The nanobody covers a patch of a bacterial RelE/ParE family toxin, from a type II toxin-antitoxin system, where an N-terminal strand runs beside helices. Hydrophobic side chains lie among charged and polar ones on this surface. All structures and outcomes here are predictions, with no measured affinities behind them.

Target: MVGPGYEVEFRPEAQRDLAAQDKRVAQLVIDRIRWLAEHFDEIRPEPLRGRAWRGVFKLRAGAYRVLYTVSRERRIVSVHRVGHRKDIYRAG

Starting nanobody: QVQLVESGGGLVRPGGSLRLSCAASGSSFLVYNMGWYRQAPGKQRELVARISVLGRTKYADSVKGRFTISRDNAKNAVYLQMNSLKPEDTAVYYCNARFFSSPETDYWGQGTQVTVSS

The predicted pose of the binder on its target:
Amino acid sequence: MVGPGYEVEFRPEAQRDLAAQDKRVAQLVIDRIRWLAEHFDEIRPEPLRGRAWRGVFKLRAGAYRVLYTVSRERRIVSVHRVGHRKDIYRAG
Amino acid sequence: QVQLVESGGGLVRPGGSLRLSCAASGSSFLVYNMGWYRQAPGKQRELVARISVLGRTKYADSVKGRFTISRDNAKNAVYLQMNSLKPEDTAVYYCNARFFSSPETDYWGQGTQVTVSS
């Protein structure tokens, strides 16, 4: 039994983002999200800058980024977006 | 589109073991939550074990400690190791794939029979 970890939820946009990645990228990102959820109490989350990104953090996975929020009270990591660092901050 | 084929079922004595395999073909196995369900004659299909995209597992109370679900993303396969089998485990076992939490996206295999009898 591992110690307490965070639960993870994937918002619809993140689900679609992951489904669009090739196998290698999807696996890399999934492994990093798992690591994040298991070790969240031990890390310093990296916040995004700017008012539009208030409360949003990034997780690095090679050239890819995972944008997430966290509820420490509920111990939930909510994954919002997954994408290449060159693309992920772009407004749609 | 995901196609699922189960194997590994058979006849085994109480206390014995079986390992079920579910081979998946099609795109994007990695983004499916996977599960094993079973249906005995005259009963509704029930969850046995589930393994998420992240590898988190959940088990029916009746099988906890005896069954282990696992996935091998490199081989696009899901397994159910069944130990300490009981006559009550007799059923057709089905592999399931679900895109995250969306039940409308369920894919099912054809099933494999497990019979536990003296």

Numbering is sequential along each chain and follows no antibody scheme. In CDR1, L30 rests against target K23 and Q27, and V31 against target L18 and A19. In CDR2, V53 touches target I30, L54 lies on target V8, F10 and I33, and R56 forms a salt bridge with target E7. In CDR3, F99 meets target Q15 and A19, and F100 meets target F10 and Q15. The framework adds hydrogen bonds to target K23 and Q27. Each mutant is built on the best design so far, the parent, and its substitutions are kept only if it ranks higher.

The mutant L54->W/G55->W/R56->H ranks far lower than the parent. It has no reliable pose, so only the old contacts offer clues. Two adjacent tryptophans may crowd the surface near target R34, and histidine is unlikely to maintain the salt bridge to target E7.

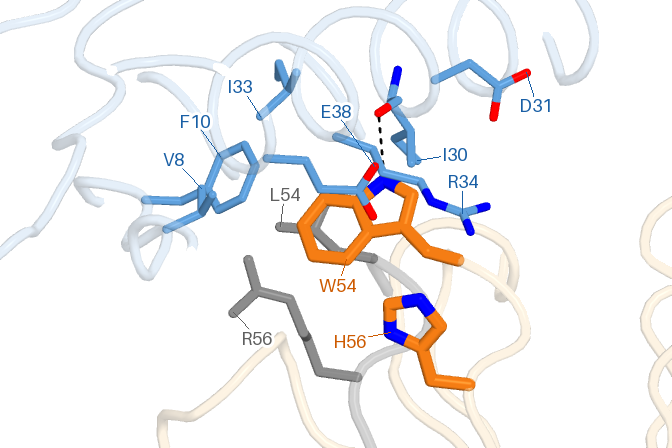
L54->W/R56->H near target V8, F10 and R34, with old side chains gray, new ones orange and target residues blue. These views use one predicted model apiece and draw its polar contacts as dashes; the text follows the consensus of the predictions, so the two can differ.

V53->F/R56->W/F100->S is predicted to be strongly deleterious, and its placement is uncertain. Tryptophan lacks the charge that pairs with target E7, while serine gives up the ring that covers target F10 and Q15.

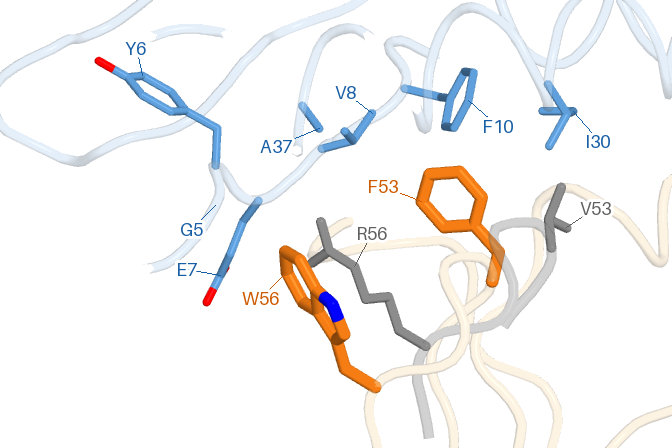
V53->F/R56->W beside target Y6, E7, F10 and I30.

L54->I/F100->Y is predicted to be roughly neutral, so the parent stays. I54 keeps target V8 and a backbone hydrogen bond to target R34, but trades packing against F10 and I33 for packing against R34. Y100 moves from target F10 and Q15 to E9. Gains and losses appear to balance.

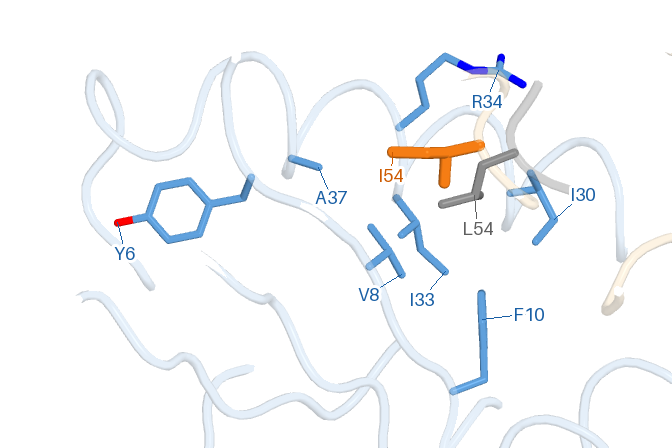
L54->I among target V8, F10, I33 and R34.

With V31->L/L54->Y, the modelled interaction gets much stronger, and this mutant becomes the parent. L31 touches target L18 and A19 as valine does, perhaps filling the space better. Y54 retains the packing against target V8 and F10 and adds hydrogen bonds to target E7 and the V8 backbone. A ring tipped with a hydroxyl plausibly suits a strand offering both nonpolar surface and polar partners, although the two substitutions cannot be credited separately.

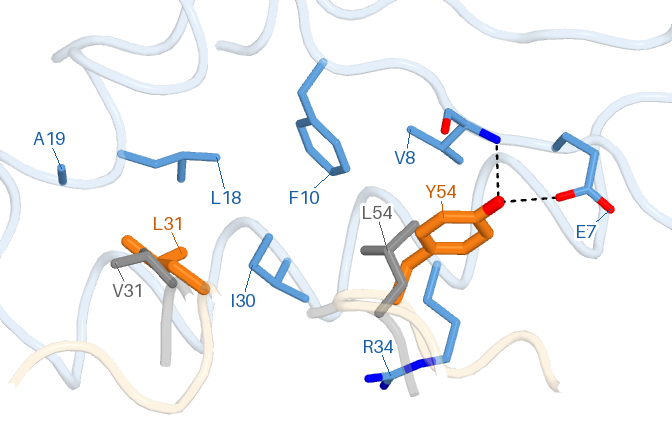
V31->L/L54->Y with target E7, V8, F10, L18 and A19.

L30->N/F100->H underperforms badly in silico, yielding no dependable complex. In the parent, L30 lies against target A26 and Q27, and F100 against target F10, Q15 and L18. More polar side chains probably cover these surfaces poorly.

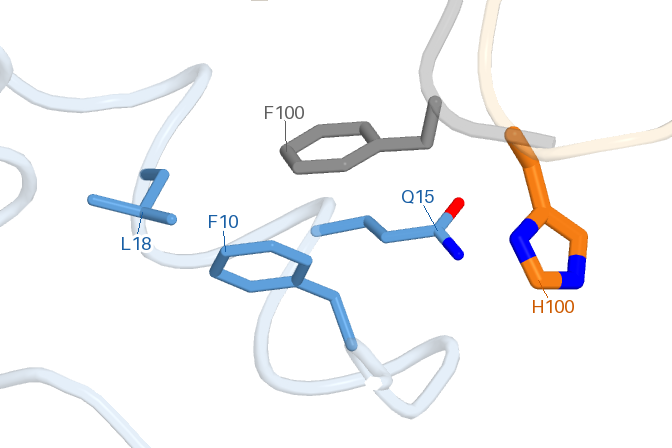
F100->H overlaid on the parent's pose, near target F10, Q15 and L18.

For L30->I/F100->A, the modelled interaction gets much weaker and the pose is unresolved. Both replacements are nonpolar, so shape may matter too: alanine is too short to replace a ring against target F10 and L18, and isoleucine branches closer to the backbone than leucine.

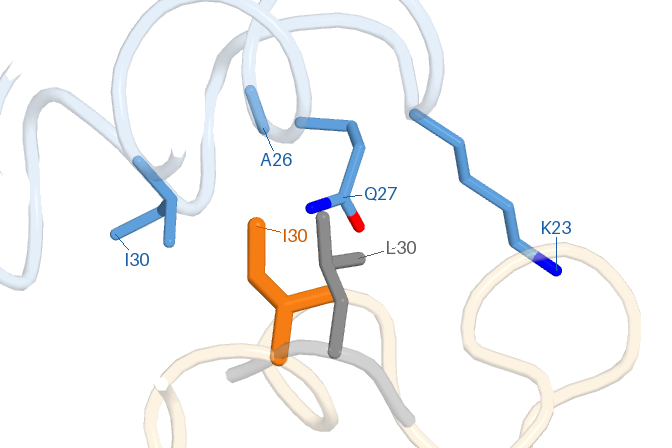
L30->I beside target K23, A26, Q27 and I30.

L31->F/S102->Y ranks far lower and cannot be placed with confidence. Phenylalanine may be too bulky for the space L31 occupies at target L18 and A19. Tyrosine also adds bulk where S102 only grazes target Q15.

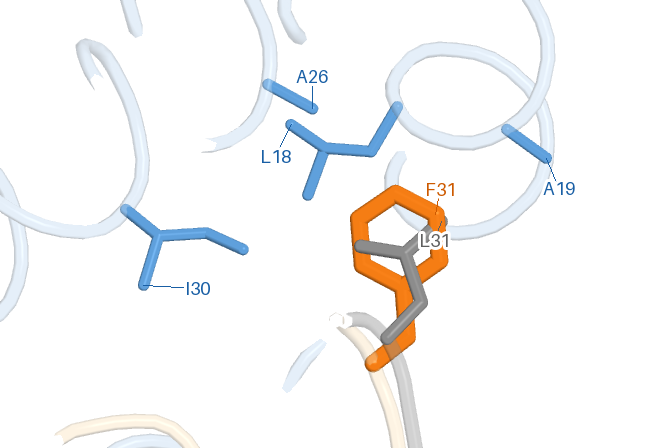
L31->F near target L18, A19, A26 and I30.

The combination L30->V/L31->H/F100->W is predicted to be highly deleterious. With no trustworthy pose, the cause is open, but three packing residues change together: one shrinks, one turns polar beside target L18, and one grows beside target F10.

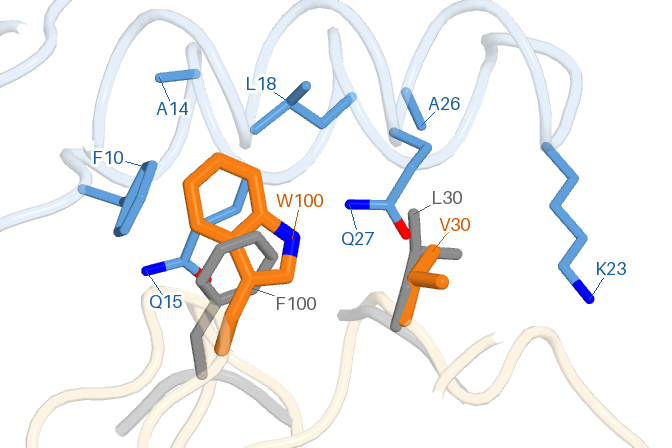
L30->V/F100->W superimposed on the parent's pose, with target F10, Q15, A26 and Q27.

L31->I/Y54->I underperforms the parent by a wide margin in silico. The nanobody shifts, and I31 touches target F10, Q15 and L18 while leaving A19. I54 contacts target V8 and R34 but cannot make the tyrosine's hydrogen bonds to the strand, and framework N73 loses its bond to target Q27. The result supports the value of L31 and Y54 as a pair.

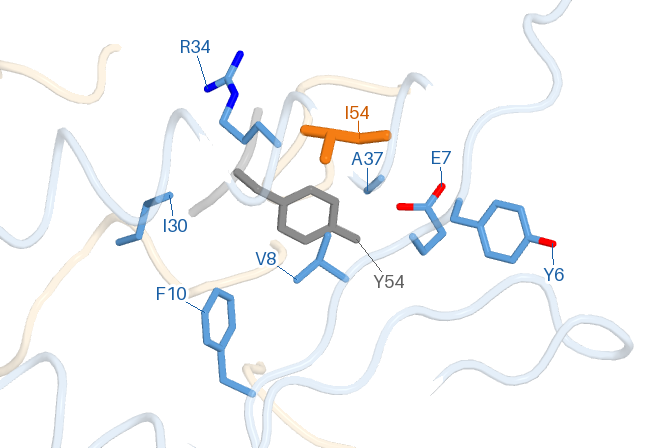
Y54->I with target E7, V8, F10 and R34.

L30->A/R56->Q/F100->R makes the modelled interaction far weaker, with no settled pose. Alanine offers less packing surface, glutamine cannot form the salt bridge to target E7, and arginine would bring a charge up to hydrophobic target F10 and L18.

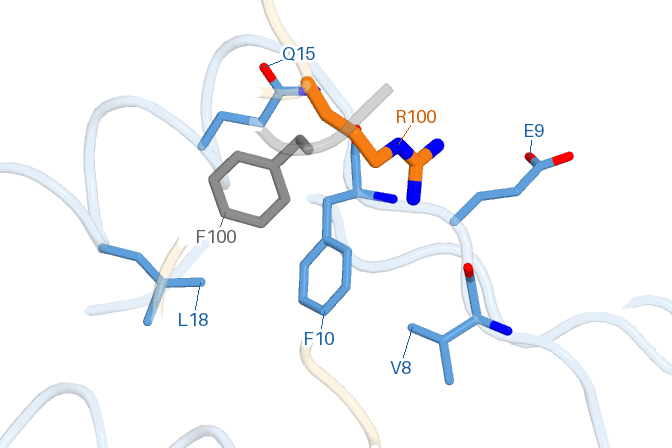
F100->R laid onto the parent's pose, near target F10, Q15 and L18.

N33->T/G55->E/E104->D outperforms the parent in silico and replaces it. Where G55 hardly reaches target R34, E55 lies against it and forms a salt bridge. Y54 also gains contact with R34, and V53 moves from target I30 to F10. Binder positions 33 and 104 make no lasting target contact before or after, so the new charge pair is the likeliest explanation, though it is not tested alone.

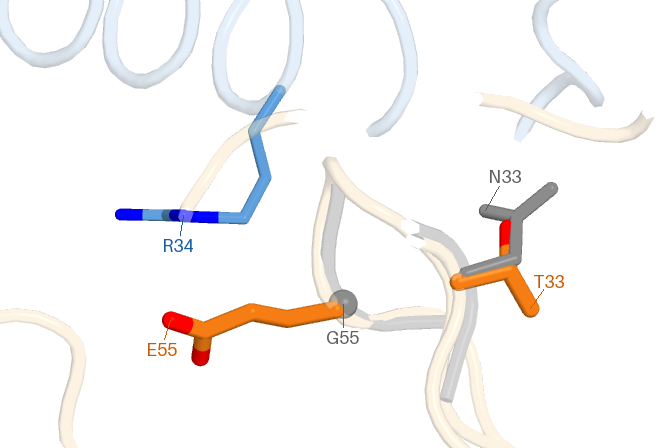
N33->T/G55->E, shown with target R34.

L31->R/Y54->R ranks far below this new parent and gives no credible pose. Both arginines would probably have to bury charge against nonpolar target residues, L18 and A19 for one and V8 and F10 for the other.

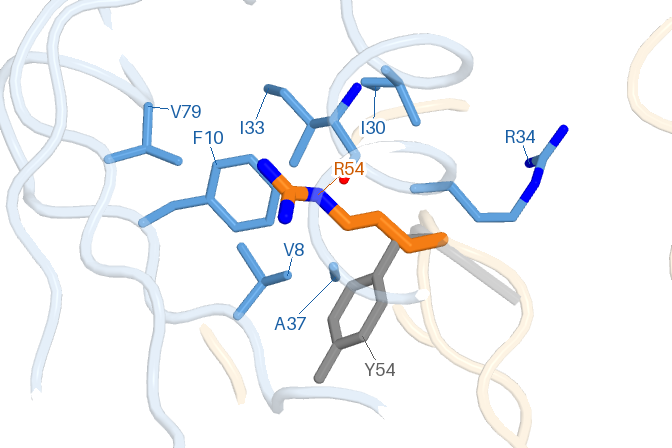
Y54->R overlaid on the parent's pose, among target V8, F10, I30 and R34.

Y54->N/R56->N/F100->M is predicted to be severely deleterious, leaving the geometry undetermined. Asparagine can form hydrogen bonds, but it has neither the ring that covers target V8 and F10 nor the charge that pairs with target E7. Methionine removes a second ring from the interface.

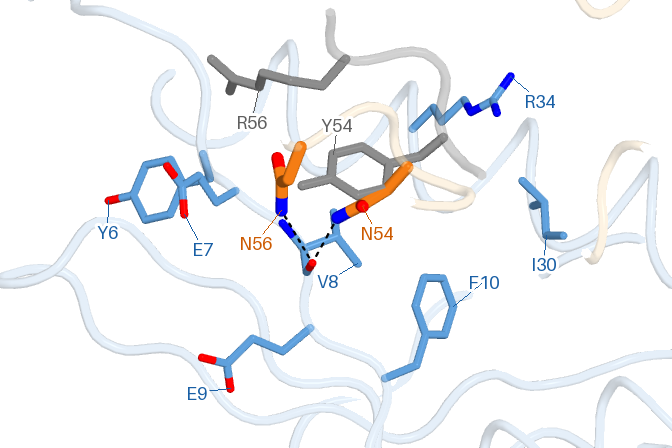
Y54->N/R56->N along target Y6, E7, V8 and F10.

With L31->F/Y54->D/F100->L, the modelled interaction weakens sharply and no clear pose emerges. Aspartate may be repelled by target E7, the tyrosine's hydrogen-bond partner, while the other substitutions could disturb packing around target L18.

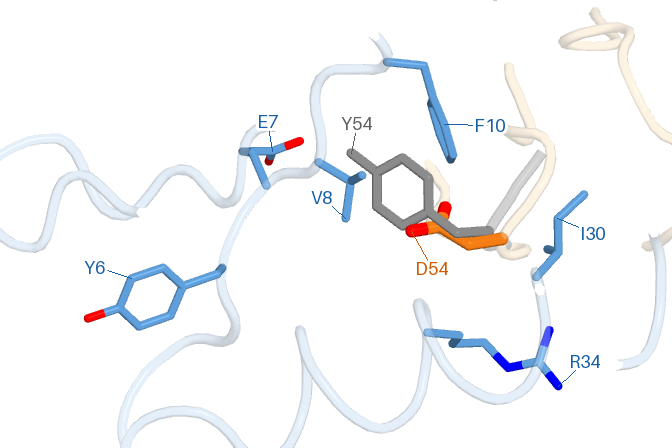
Y54->D placed on the parent's pose, near target E7, V8 and F10.

L30->E/F99->Y/F100->Y greatly underperforms in silico, and its position on the target is uncertain. F99 only brushes the target in the parent, and Y100 is tolerated earlier alongside I54. Suspicion therefore falls on glutamate, which puts a charge where L30 meets target A26, Q27 and I30, though the tyrosines may contribute.

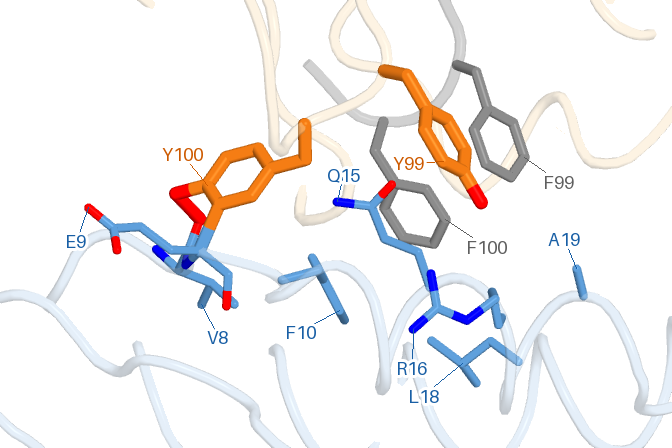
F99->Y/F100->Y beside target F10, Q15, L18 and A19.

Y54->M/F99->H/F100->L ranks much lower than the parent. M54 packs broadly against target V8, F10, I30, I33 and R34, yet lacks the hydrogen bonds to the strand. L100 keeps target F10 and Q15 but misses L18, H99 stays peripheral, and framework N73 loses its bond to target Q27. Wider hydrophobic contact at binder position 54 apparently does not offset these losses.

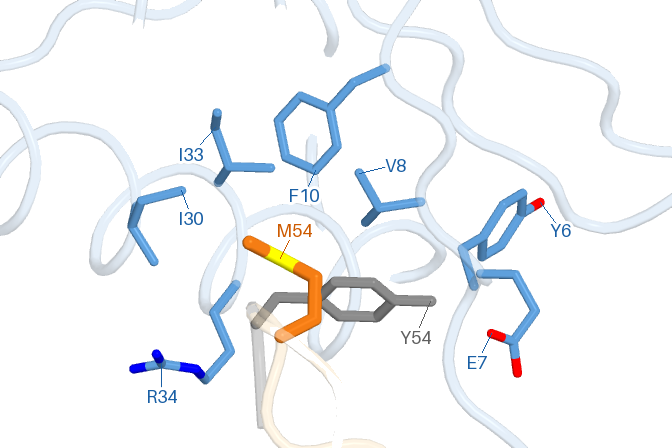
Y54->M among target E7, V8, F10, I30, I33 and R34.

The best design carries V31->L/N33->T/L54->Y/G55->E/E104->D. It ranks far higher than the starting nanobody, and its interface is predicted with confidence.

Best design: QVQLVESGGGLVRPGGSLRLSCAASGSSFLLYTMGWYRQAPGKQRELVARISVYERTKYADSVKGRFTISRDNAKNAVYLQMNSLKPEDTAVYYCNARFFSSPDTDYWGQGTQVTVSS

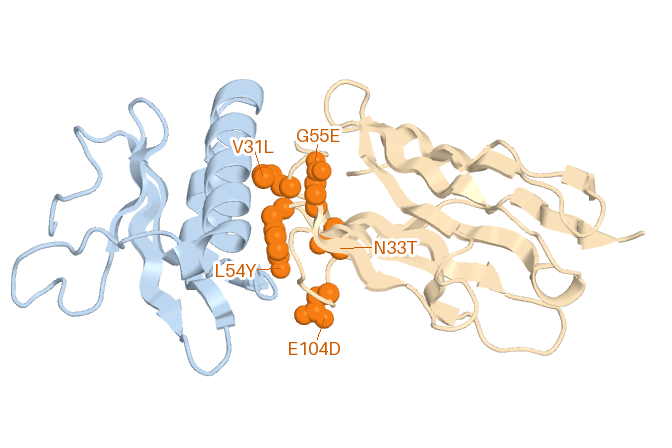
The whole final complex, with the target pale blue, the binder pale orange and side chains that differ from the start as orange spheres.

Against this target, the predictions favor closely fitted nonpolar packing bordered by complementary charges. In CDR2, they favor tyrosine at 54 to cover target V8 and F10 while hydrogen bonding to the strand, glutamate at 55 to pair with target R34, and arginine at 56 to engage target E7 and the backbone of G5 and Y6. Leucines at binder positions 30 and 31 cover the helical surface, binder V53 and F100 meet target F10, and framework N73 bonds to target K23 and Q27.

The predictions disfavor mutants that put polar or charged residues at binder position 30 or 31, place a ring at 31, or give up Y54 or R56. Phenylalanine is the safest choice at 100, where only tyrosine appears in a mutant that holds its rank. Because every mutant combines substitutions, these preferences for individual positions remain inferences.